The target is a 4Fe-4S ferredoxin-type domain-containing protein from Eubacteriales.

Target sequence: MKNDFRGNCVYCGHCQPCPSEIDIATVNKYMDIARLTPEHVPPSIKSHYQNLLHRGDECIGCRSCEKRCPFGVPVIENMAEASRVFGMGGNKASAE

Starting antibody Fv, numbered sequentially along each chain: VH: QVQLQQPGAELVKPGASVKLSCKASGYTDPFAHTHWVKQRPGRGLEWIGRIDVLSDYTAYNEKFKSKATLTVDKPSSTAYMALSSLTSADSAVYYCARKNVLTEPGIAYWGQGTTLTVSS VL: QAVVTQESALTTSPGETVTLTCRSSTGALTEDDDVNWVQEKPDHLFTGLIGGTSDRIPGVPARFSGSLIGDKAALTITGGQTEDEAIYFCALENNKYLVFGGGTKLTVL

Modelled complex:
Amino acid sequence: MKNDFRGNCVYCGHCQPCPSEIDIATVNKYMDIARLTPEHVPPSIKSHYQNLLHRGDECIGCRSCEKRCPFGVPVIENMAEASRVFGMGGNKASAE
Amino acid sequence: QVQLQQPGAELVKPGASVKLSCKASGYTDPFAHTHWVKQRPGRGLEWIGRIDVLSDYTAYNEKFKSKATLTVDKPSSTAYMALSSLTSADSAVYYCARKNVLTEPGIAYWGQGTTLTVSS
Amino acid sequence: QAVVTQESALTTSPGETVTLTCRSSTGALTEDDDVNWVQEKPDHLFTGLIGGTSDRIPGVPARFSGSLIGDKAALTITGGQTEDEAIYFCALENNKYLVFGGGTKLTVL
């Protein structure tokens, strides 16, 4: 496979479905933006992440997404990194 | 290469509460899930709930929502399950089980269980 | 609530291949589902085998494999060994719940 996107998400959605219903492409996009300025992550991107229905910390590590991805995106690692960079325990997703 | 340490036994009186512990050692990355599972003699396994170590997010089996409360102390790598208003039906072996989300696709590591006896 | 059903007992012999199944009352298990397999040996010794339906947990012997067969999840032990005599539980998982099956007692004679 010869392309510029090895290991990088192209936001195609072929990783779905996710058992945690995480919008993986959108989380990956926010992570790609955050990596451009790691010492100053834009507040607007943090806010967009925090408003997602399901965030990276909800990942259960099943690996289905990585098996479907033709570009070798390390989705599980991206979910962990997003959780560290953007923070947030599950205020909106707390169990009832 | 994770070990989960649970107390072997707890003896408590009806109506009381108990807090069961589960100390993780070895690889304890906080991107992890701790599950709690009940097993009664001659019966299968009942899932009580899960706590996500990183976020403190909890999910509970509806049967246990008013019975169990899951917490985690990240500095000590120790998960806790508090059980309230104990009755003889709560006498069981309780397991903690851990998935390190970065390294395992499934619930890899299990404690040896705490035998809870609720008796007058 | 889903009811997860497994064979209550199966018997095999050393060197033979055996397949355990896991069925959900809510419908066919598909690639959209996440099934775990867990082994219980005597004295309450539990070990995870499989997650994500087909992904072997690191350190688990290669003779254990997970798959979908028809509308069920399956655990296949290829070339079973005497130490594989155990109770095997499947569990259906997502971010909100986990449901165990009743367990299959595997006897190796």

All structures and binding outcomes here are computed predictions, not laboratory measurements.

## Variant 1

Relative to its parent, the starting design, is heavy-chain p.Tyr57Phe + p.Leu102Phe + light-chain p.Ser54Lys a tighter or a looser binder?

Prediction: Much looser. In the parent, heavy-chain Tyr57 rests on target Ala93, heavy-chain Leu102 lies against target Ile76, Glu77 and Ala80, and light-chain Ser54 hydrogen-bonds to target Lys67. The variant cannot be placed reliably, so which contact suffers is unknown.

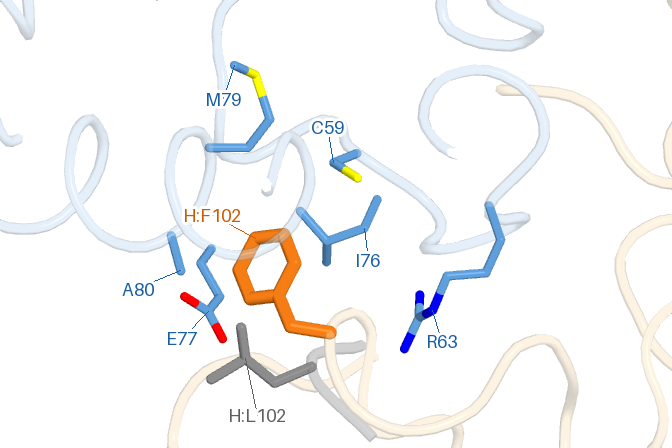
Heavy-chain p.Leu102Phe overlaid on the parent's pose near target Arg63, Ile76 and Ala80, with the old side chain gray, the new orange and target residues blue. These views use one predicted model apiece and draw its polar contacts as dashes; some don't hold up in repeat predictions, and the text doesn't count them.

## Variant 2

Is heavy-chain p.Ala59Met + p.Leu102Phe + p.Glu104Trp a gain-of-affinity combination?

Prediction: No, affinity falls sharply. The parent's Ala59 only grazes target Ala95, as its Glu104 does target Gly61 and Arg63. No dependable binding geometry emerges. Both variants so far share Phe102, which may be too bulky beside the target helix, but neither isolates it.

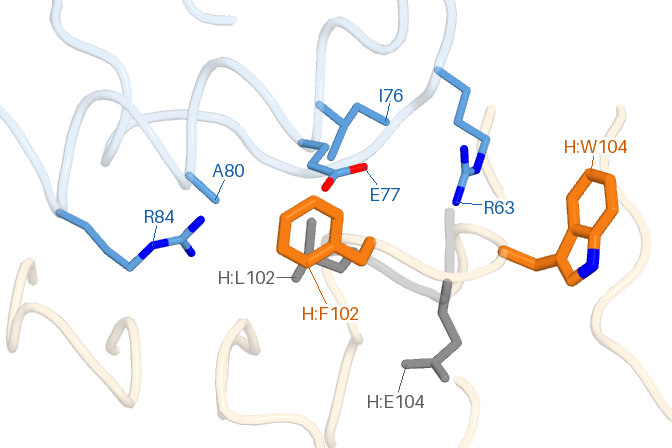
Heavy-chain p.Leu102Phe + p.Glu104Trp, with target Arg63, Ile76, Glu77 and Ala80.

## Variant 3

Which tag fits heavy-chain p.Ser55Tyr + light-chain p.Asp32Asn: better, worse or tie?

Prediction: Worse. The parent's heavy-chain Ser55 hydrogen-bonds to target Asp57, and its light-chain Asp32 touches target Pro17. Tyrosine may not fit where serine does, though the variant's placement is too uncertain to tell.

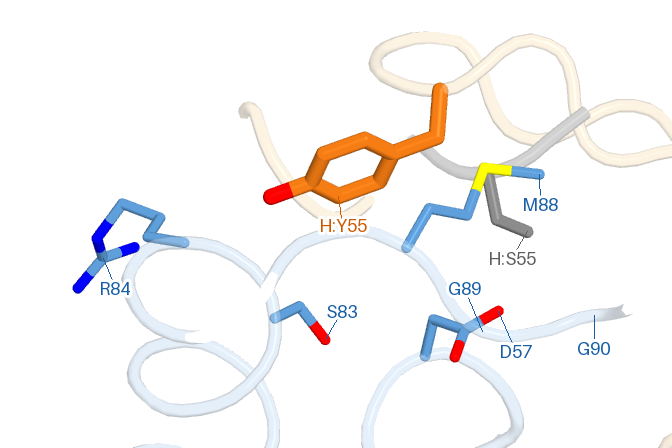
Heavy-chain p.Ser55Tyr, with target Asp57, Ser83, Arg84 and Met88.

## Variant 4

Does heavy-chain p.Val101Leu + light-chain p.Asp34Ser bind more tightly or more loosely than the parent?

Prediction: More tightly. Heavy-chain residue 101 keeps its backbone hydrogen bond to target Arg63, while its packing shifts from target Cys59 to Ile60 and Gly61. Light-chain Ser34 touches target Pro19 alone, where aspartate also met Ile60 and Cys62. Longer hydrophobic reach and one less charge could both suit these largely nonpolar loop residues. This variant becomes the parent.

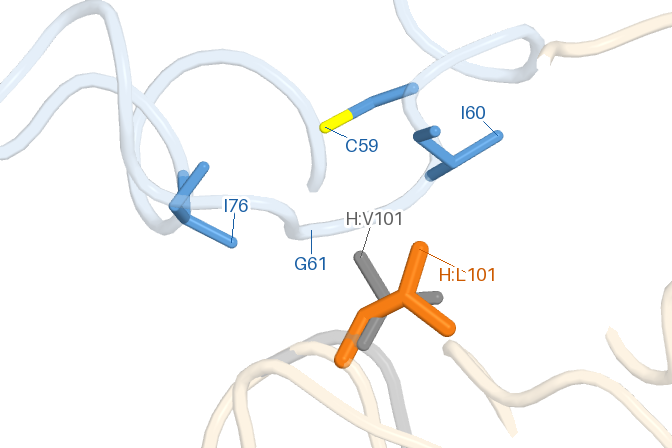
Heavy-chain p.Val101Leu, with target Cys59, Ile60 and Gly61.

## Variant 5

Does heavy-chain p.Tyr57Trp + p.Thr58Arg + light-chain p.Asn95Gly raise affinity?

Prediction: Yes, affinity improves. Heavy-chain Tyr57 only skims target Ala93 and Ala95, whereas the broader tryptophan ring covers Asp57, Glu58, Met88 and Ala93 through Ala95. Heavy-chain Thr58 hardly reaches the target, but Arg58 forms backbone-to-backbone hydrogen bonds with target Ala93 and Ala95.

Light-chain Gly95 trades asparagine's packing and its hydrogen bond to target Glu58 for a backbone bond to target Ser20. No single mutation can be credited, and all three pass into the new parent.

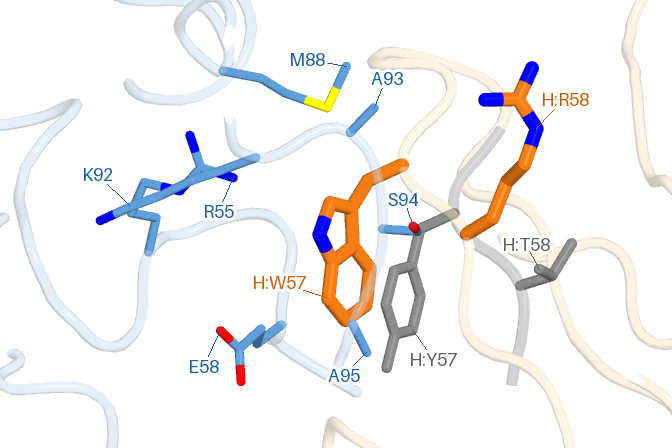
Heavy-chain p.Tyr57Trp + p.Thr58Arg, with target Glu58, Met88, Ala93 and Ala95.

## Variant 6

Is heavy-chain p.Ser55Ala + p.Leu101Glu better than, worse than or tied with the parent?

Prediction: Worse. The parent's Leu101 covers target Cys59, Ile60 and Gly61 and bonds through its backbone to target Arg63. Glutamate holds none of these contacts, plausibly because a charge is costly to bury there. Heavy-chain Ala55 also has less contact with target Met88 than serine does, so either mutation may contribute.

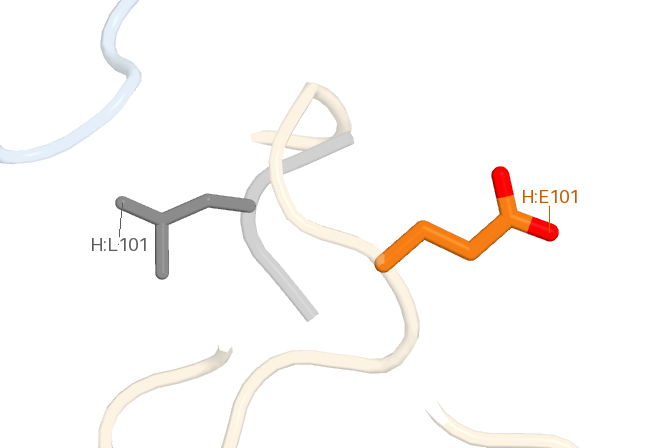
Heavy-chain p.Leu101Glu, with the parent overlaid on the variant's pose.

## Variant 7

Is heavy-chain p.Arg50Asn + p.Asp52Trp + light-chain p.Gly52Ala a tighter or a looser binder than the parent?

Prediction: Looser. Heavy-chain Trp52 removes a negative charge near target Asp57 and meets target Ile60, while light-chain Ala52 gains contacts with target Arg63 and Lys67. However, the hydrogen bond from heavy-chain Arg50 to the target Asp57 backbone disappears, as does that between heavy-chain Leu101 and target Arg63. These losses may outweigh the gains.

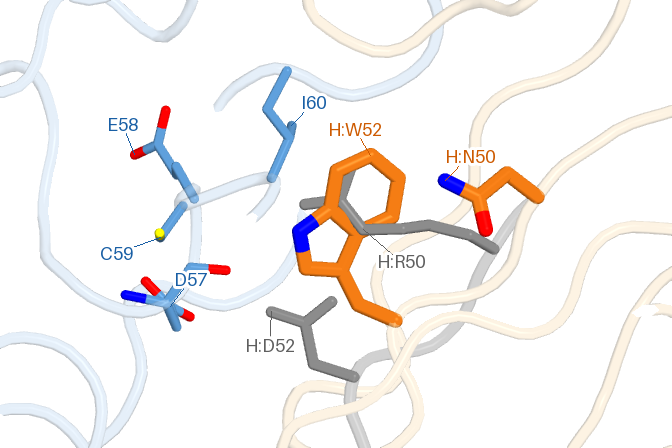
Heavy-chain p.Arg50Asn + p.Asp52Trp, with target Asp57 through Ile60.

## Variant 8

Does affinity increase with heavy-chain p.Phe31Leu + p.Pro105Ile + light-chain p.Asn94Asp?

Prediction: No, it drops steeply. The parent's heavy-chain Phe31 sits on a hydrophobic helix face formed by target Ile76, Met79 and Ala80, while the other two positions make only glancing contacts. Losing the ring could matter, but without a trustworthy model of the complex the cause stays open.

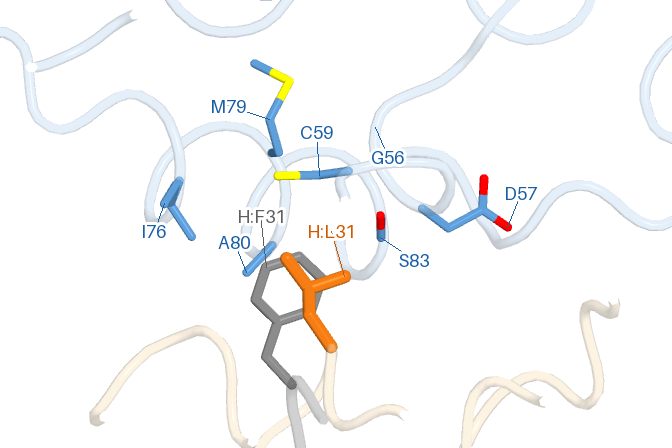
Heavy-chain p.Phe31Leu, with target Ile76, Met79 and Ala80.

## Variant 9

How does light-chain p.Asn94Asp alone rate: better, worse or tie?

Prediction: Worse. The parent's Asn94 lightly brushes target Pro19, Ser20 and Ile60, and aspartate keeps no lasting contact. The side chains are similar in size, which suggests that negative charge is unwelcome here. This mutation may therefore explain part of variant 8's decline.

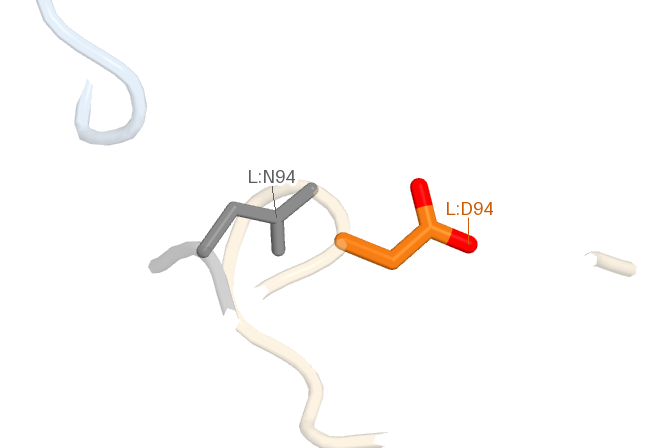
Light-chain p.Asn94Asp, with the parent overlaid on the variant's pose.

## Variant 10

Does heavy-chain p.Ser55Arg + light-chain p.Asp32Met tighten or loosen binding?

Prediction: It loosens binding. Heavy-chain residue 55 moves from target Met88 to Ser83 and Gly87. Light-chain Met32 keeps the contact with target Pro17 and adds Cys18 and Glu21. Both new side chains find partners, so the contacts do not readily explain the loss.

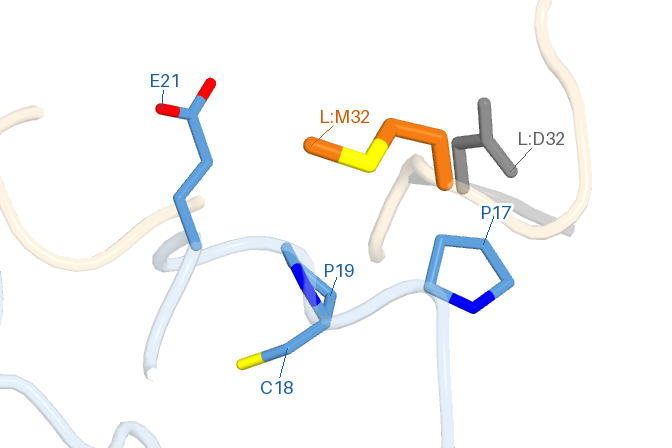
Light-chain p.Asp32Met, with target Pro17, Cys18 and Glu21.

## Variant 11

Is heavy-chain p.Arg58Trp + p.Lys99Val + light-chain p.Ser34Tyr a gain-of-affinity combination?

Prediction: No, it greatly reduces affinity. Heavy-chain Trp58 exchanges the backbone pairing with target Ala93 and Ala95 for packing and a hydrogen bond at Asn91. Heavy-chain Val99 cannot supply lysine's hydrogen bond to the target Ile60 backbone. Light-chain residue 34 shifts from target Pro19 to Ile60 and Cys62. The added aromatic packing apparently fails to repay the lost bonds.

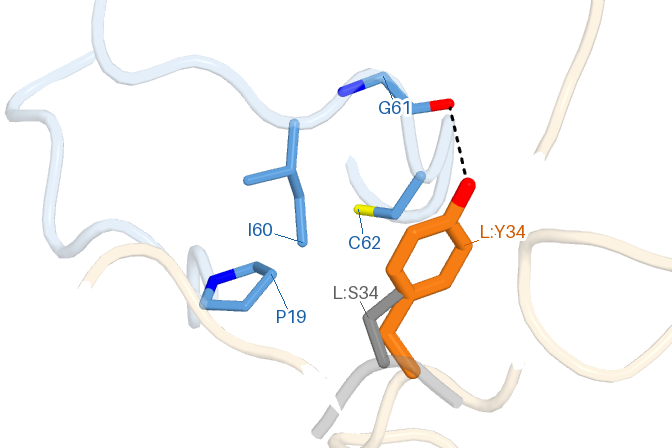
Light-chain p.Ser34Tyr, with target Pro19, Ile60 and Cys62.

## Variant 12

Which tag belongs on heavy-chain p.Asp52Asn: better, worse or tie?

Prediction: Better. The parent's Asp52 sits close to target Asp57, a like charge. Neutral asparagine hydrogen-bonds to that residue's backbone, probably turning repulsion into attraction with little change in size.

Elsewhere, salt bridges form from heavy-chain Asp29 to target Arg84 and from light-chain Asp32 to target Arg68, while heavy-chain Trp57 and Leu101 shed some packing. This variant becomes the parent.

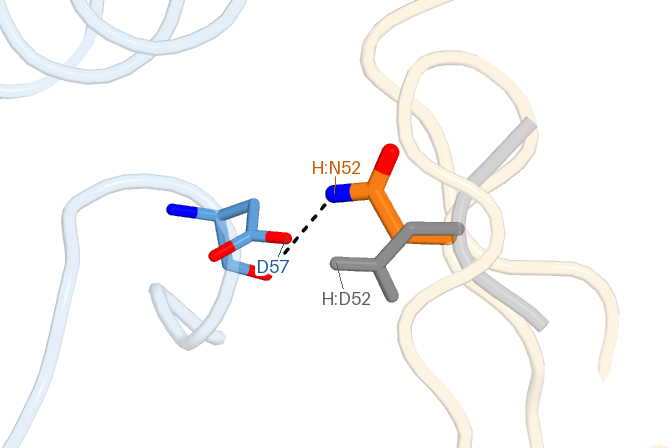
Heavy-chain p.Asp52Asn, with target Asp57.

## Variant 13

Relative to the parent, is heavy-chain p.Leu102Ser + light-chain p.Gly95Gln tighter or looser?

Prediction: Looser. Heavy-chain Ser102 retains the backbone bond to target Arg63 but loses leucine's packing against target Ile76 and Glu77. Light-chain Gln95 touches target Ser20 and Glu58, giving up the backbone bond that glycine now makes with target Pro19. The salt bridge to target Arg68 also goes. Any of these losses could contribute.

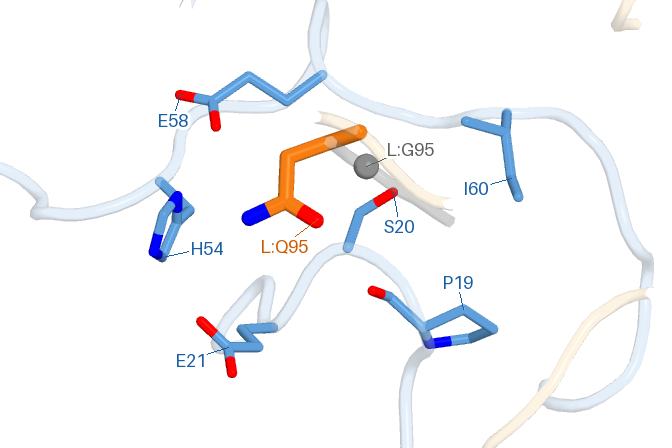
Light-chain p.Gly95Gln, with target Pro19, Ser20 and Glu58.

## Variant 14

Does heavy-chain p.Asn52Asp + p.Trp57Ile + light-chain p.Glu93Asp improve affinity?

Prediction: No, affinity is far lower. Restoring heavy-chain Asp52 removes the hydrogen bond to target Asp57, and heavy-chain Ile57 scarcely reaches target Asp57 and Glu58, which tryptophan covers. Light-chain residue 93 contacts target Ile60 either way. Variant 12 implicates the reversion, and losing the ring may compound it.

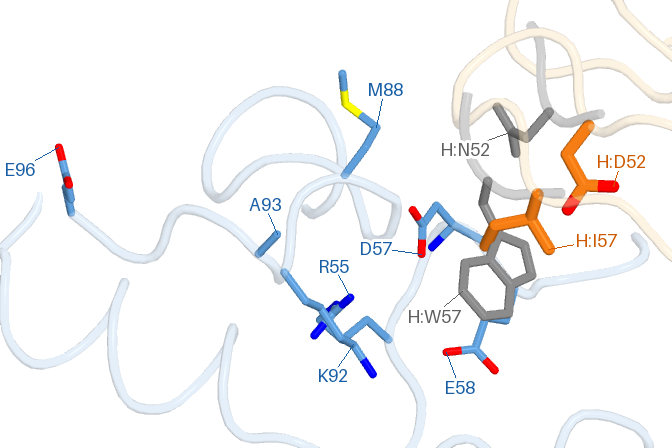
Heavy-chain p.Asn52Asp + p.Trp57Ile, with target Asp57, Glu58 and Met88.

## Variant 15

Is heavy-chain p.Leu54His better, worse or a tie?

Prediction: A tie. Histidine preserves leucine's contacts with target Ser83 and Arg84 and adds Met88, while heavy-chain Asp29 loses its salt bridge to target Arg84. The changes may roughly cancel, and the parent is retained.

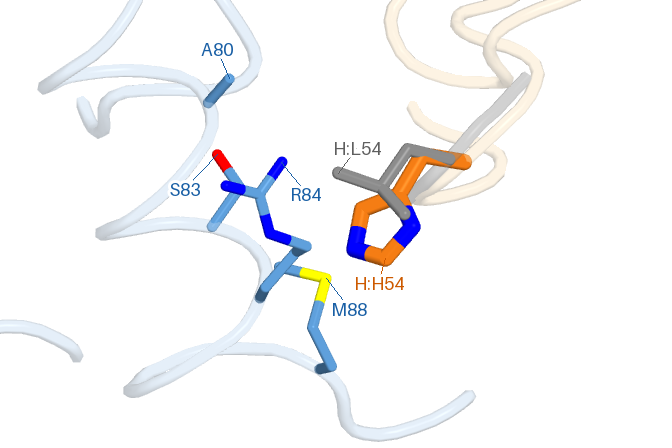
Heavy-chain p.Leu54His, with target Ser83, Arg84 and Met88.

## Variant 16

Is heavy-chain p.Phe31Val + light-chain p.Ser54Arg a tighter or a looser binder?

Prediction: Neither; affinity roughly matches the parent's. Heavy-chain Val31 keeps contact with target Ala80 but loses Ile76 and Met79, and heavy-chain Leu54 gains contact with Ala80. Light-chain residue 54 remains at the fringe of target Lys67. The salt bridge to target Arg84 and heavy-chain Ser55's hydrogen bond to target Asp57 also vanish, so the contacts explain the tie poorly. The parent stays.

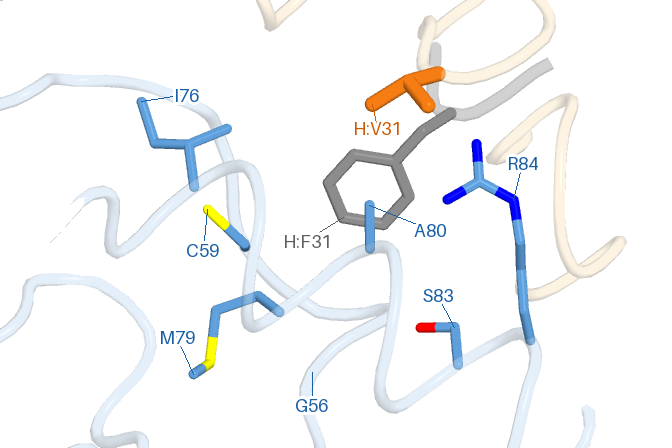
Heavy-chain p.Phe31Val, with target Ile76, Met79 and Ala80.

## The design and its interface

The best design is variant 12, predicted to bind far better than the start. It carries heavy-chain p.Asp52Asn + p.Tyr57Trp + p.Thr58Arg + p.Val101Leu and light-chain p.Asp34Ser + p.Asn95Gly.

Final sequence: VH: QVQLQQPGAELVKPGASVKLSCKASGYTDPFAHTHWVKQRPGRGLEWIGRINVLSDWRAYNEKFKSKATLTVDKPSSTAYMALSSLTSADSAVYYCARKNLLTEPGIAYWGQGTTLTVSS VL: QAVVTQESALTTSPGETVTLTCRSSTGALTEDDSVNWVQEKPDHLFTGLIGGTSDRIPGVPARFSGSLIGDKAALTITGGQTEDEAIYFCALENGKYLVFGGGTKLTVL

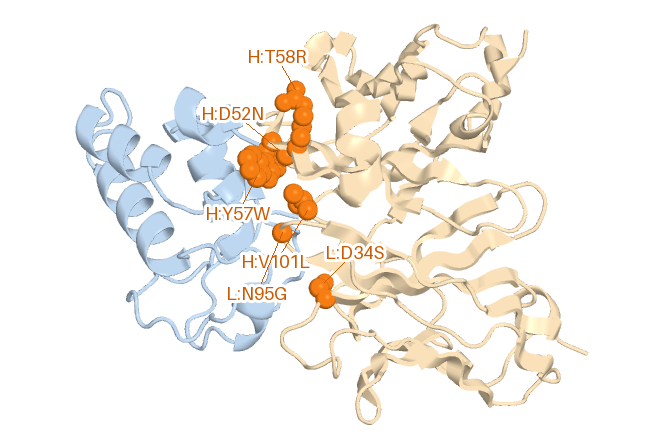
The final complex, with the target pale blue, the binder pale orange and side chains that differ from the start as orange spheres.

Around the target loop from Cys59 to Arg63, the predictions favor hydrophobic packing combined with hydrogen bonds involving the backbone. Heavy-chain His33 and Lys99 bond to the loop's backbone, and leucines at heavy-chain 101 and 102 cover target Ile60 and the neighboring helix while their backbones engage target Arg63. Beside target Asp57 and Glu58, they favor a neutral amide at heavy-chain 52, a small hydroxyl side chain at 55 and a broad aromatic ring at 57.

On the light chain, the favored design has small residues at 34 and 95, neutral Asn94 beside target Pro19, and Asp32 and Asp55 paired with target Arg68 and Lys67, respectively. Heavy-chain 54, and possibly 31, appear more tolerant of change.

The predictions argue most clearly against aspartate at heavy-chain 52 or light-chain 94, each tested alone. With less certainty, because the mutations come in combinations, they also discourage glutamate at heavy-chain 101, phenylalanine or serine at 102, and replacing heavy-chain Arg50, Ser55 or Lys99.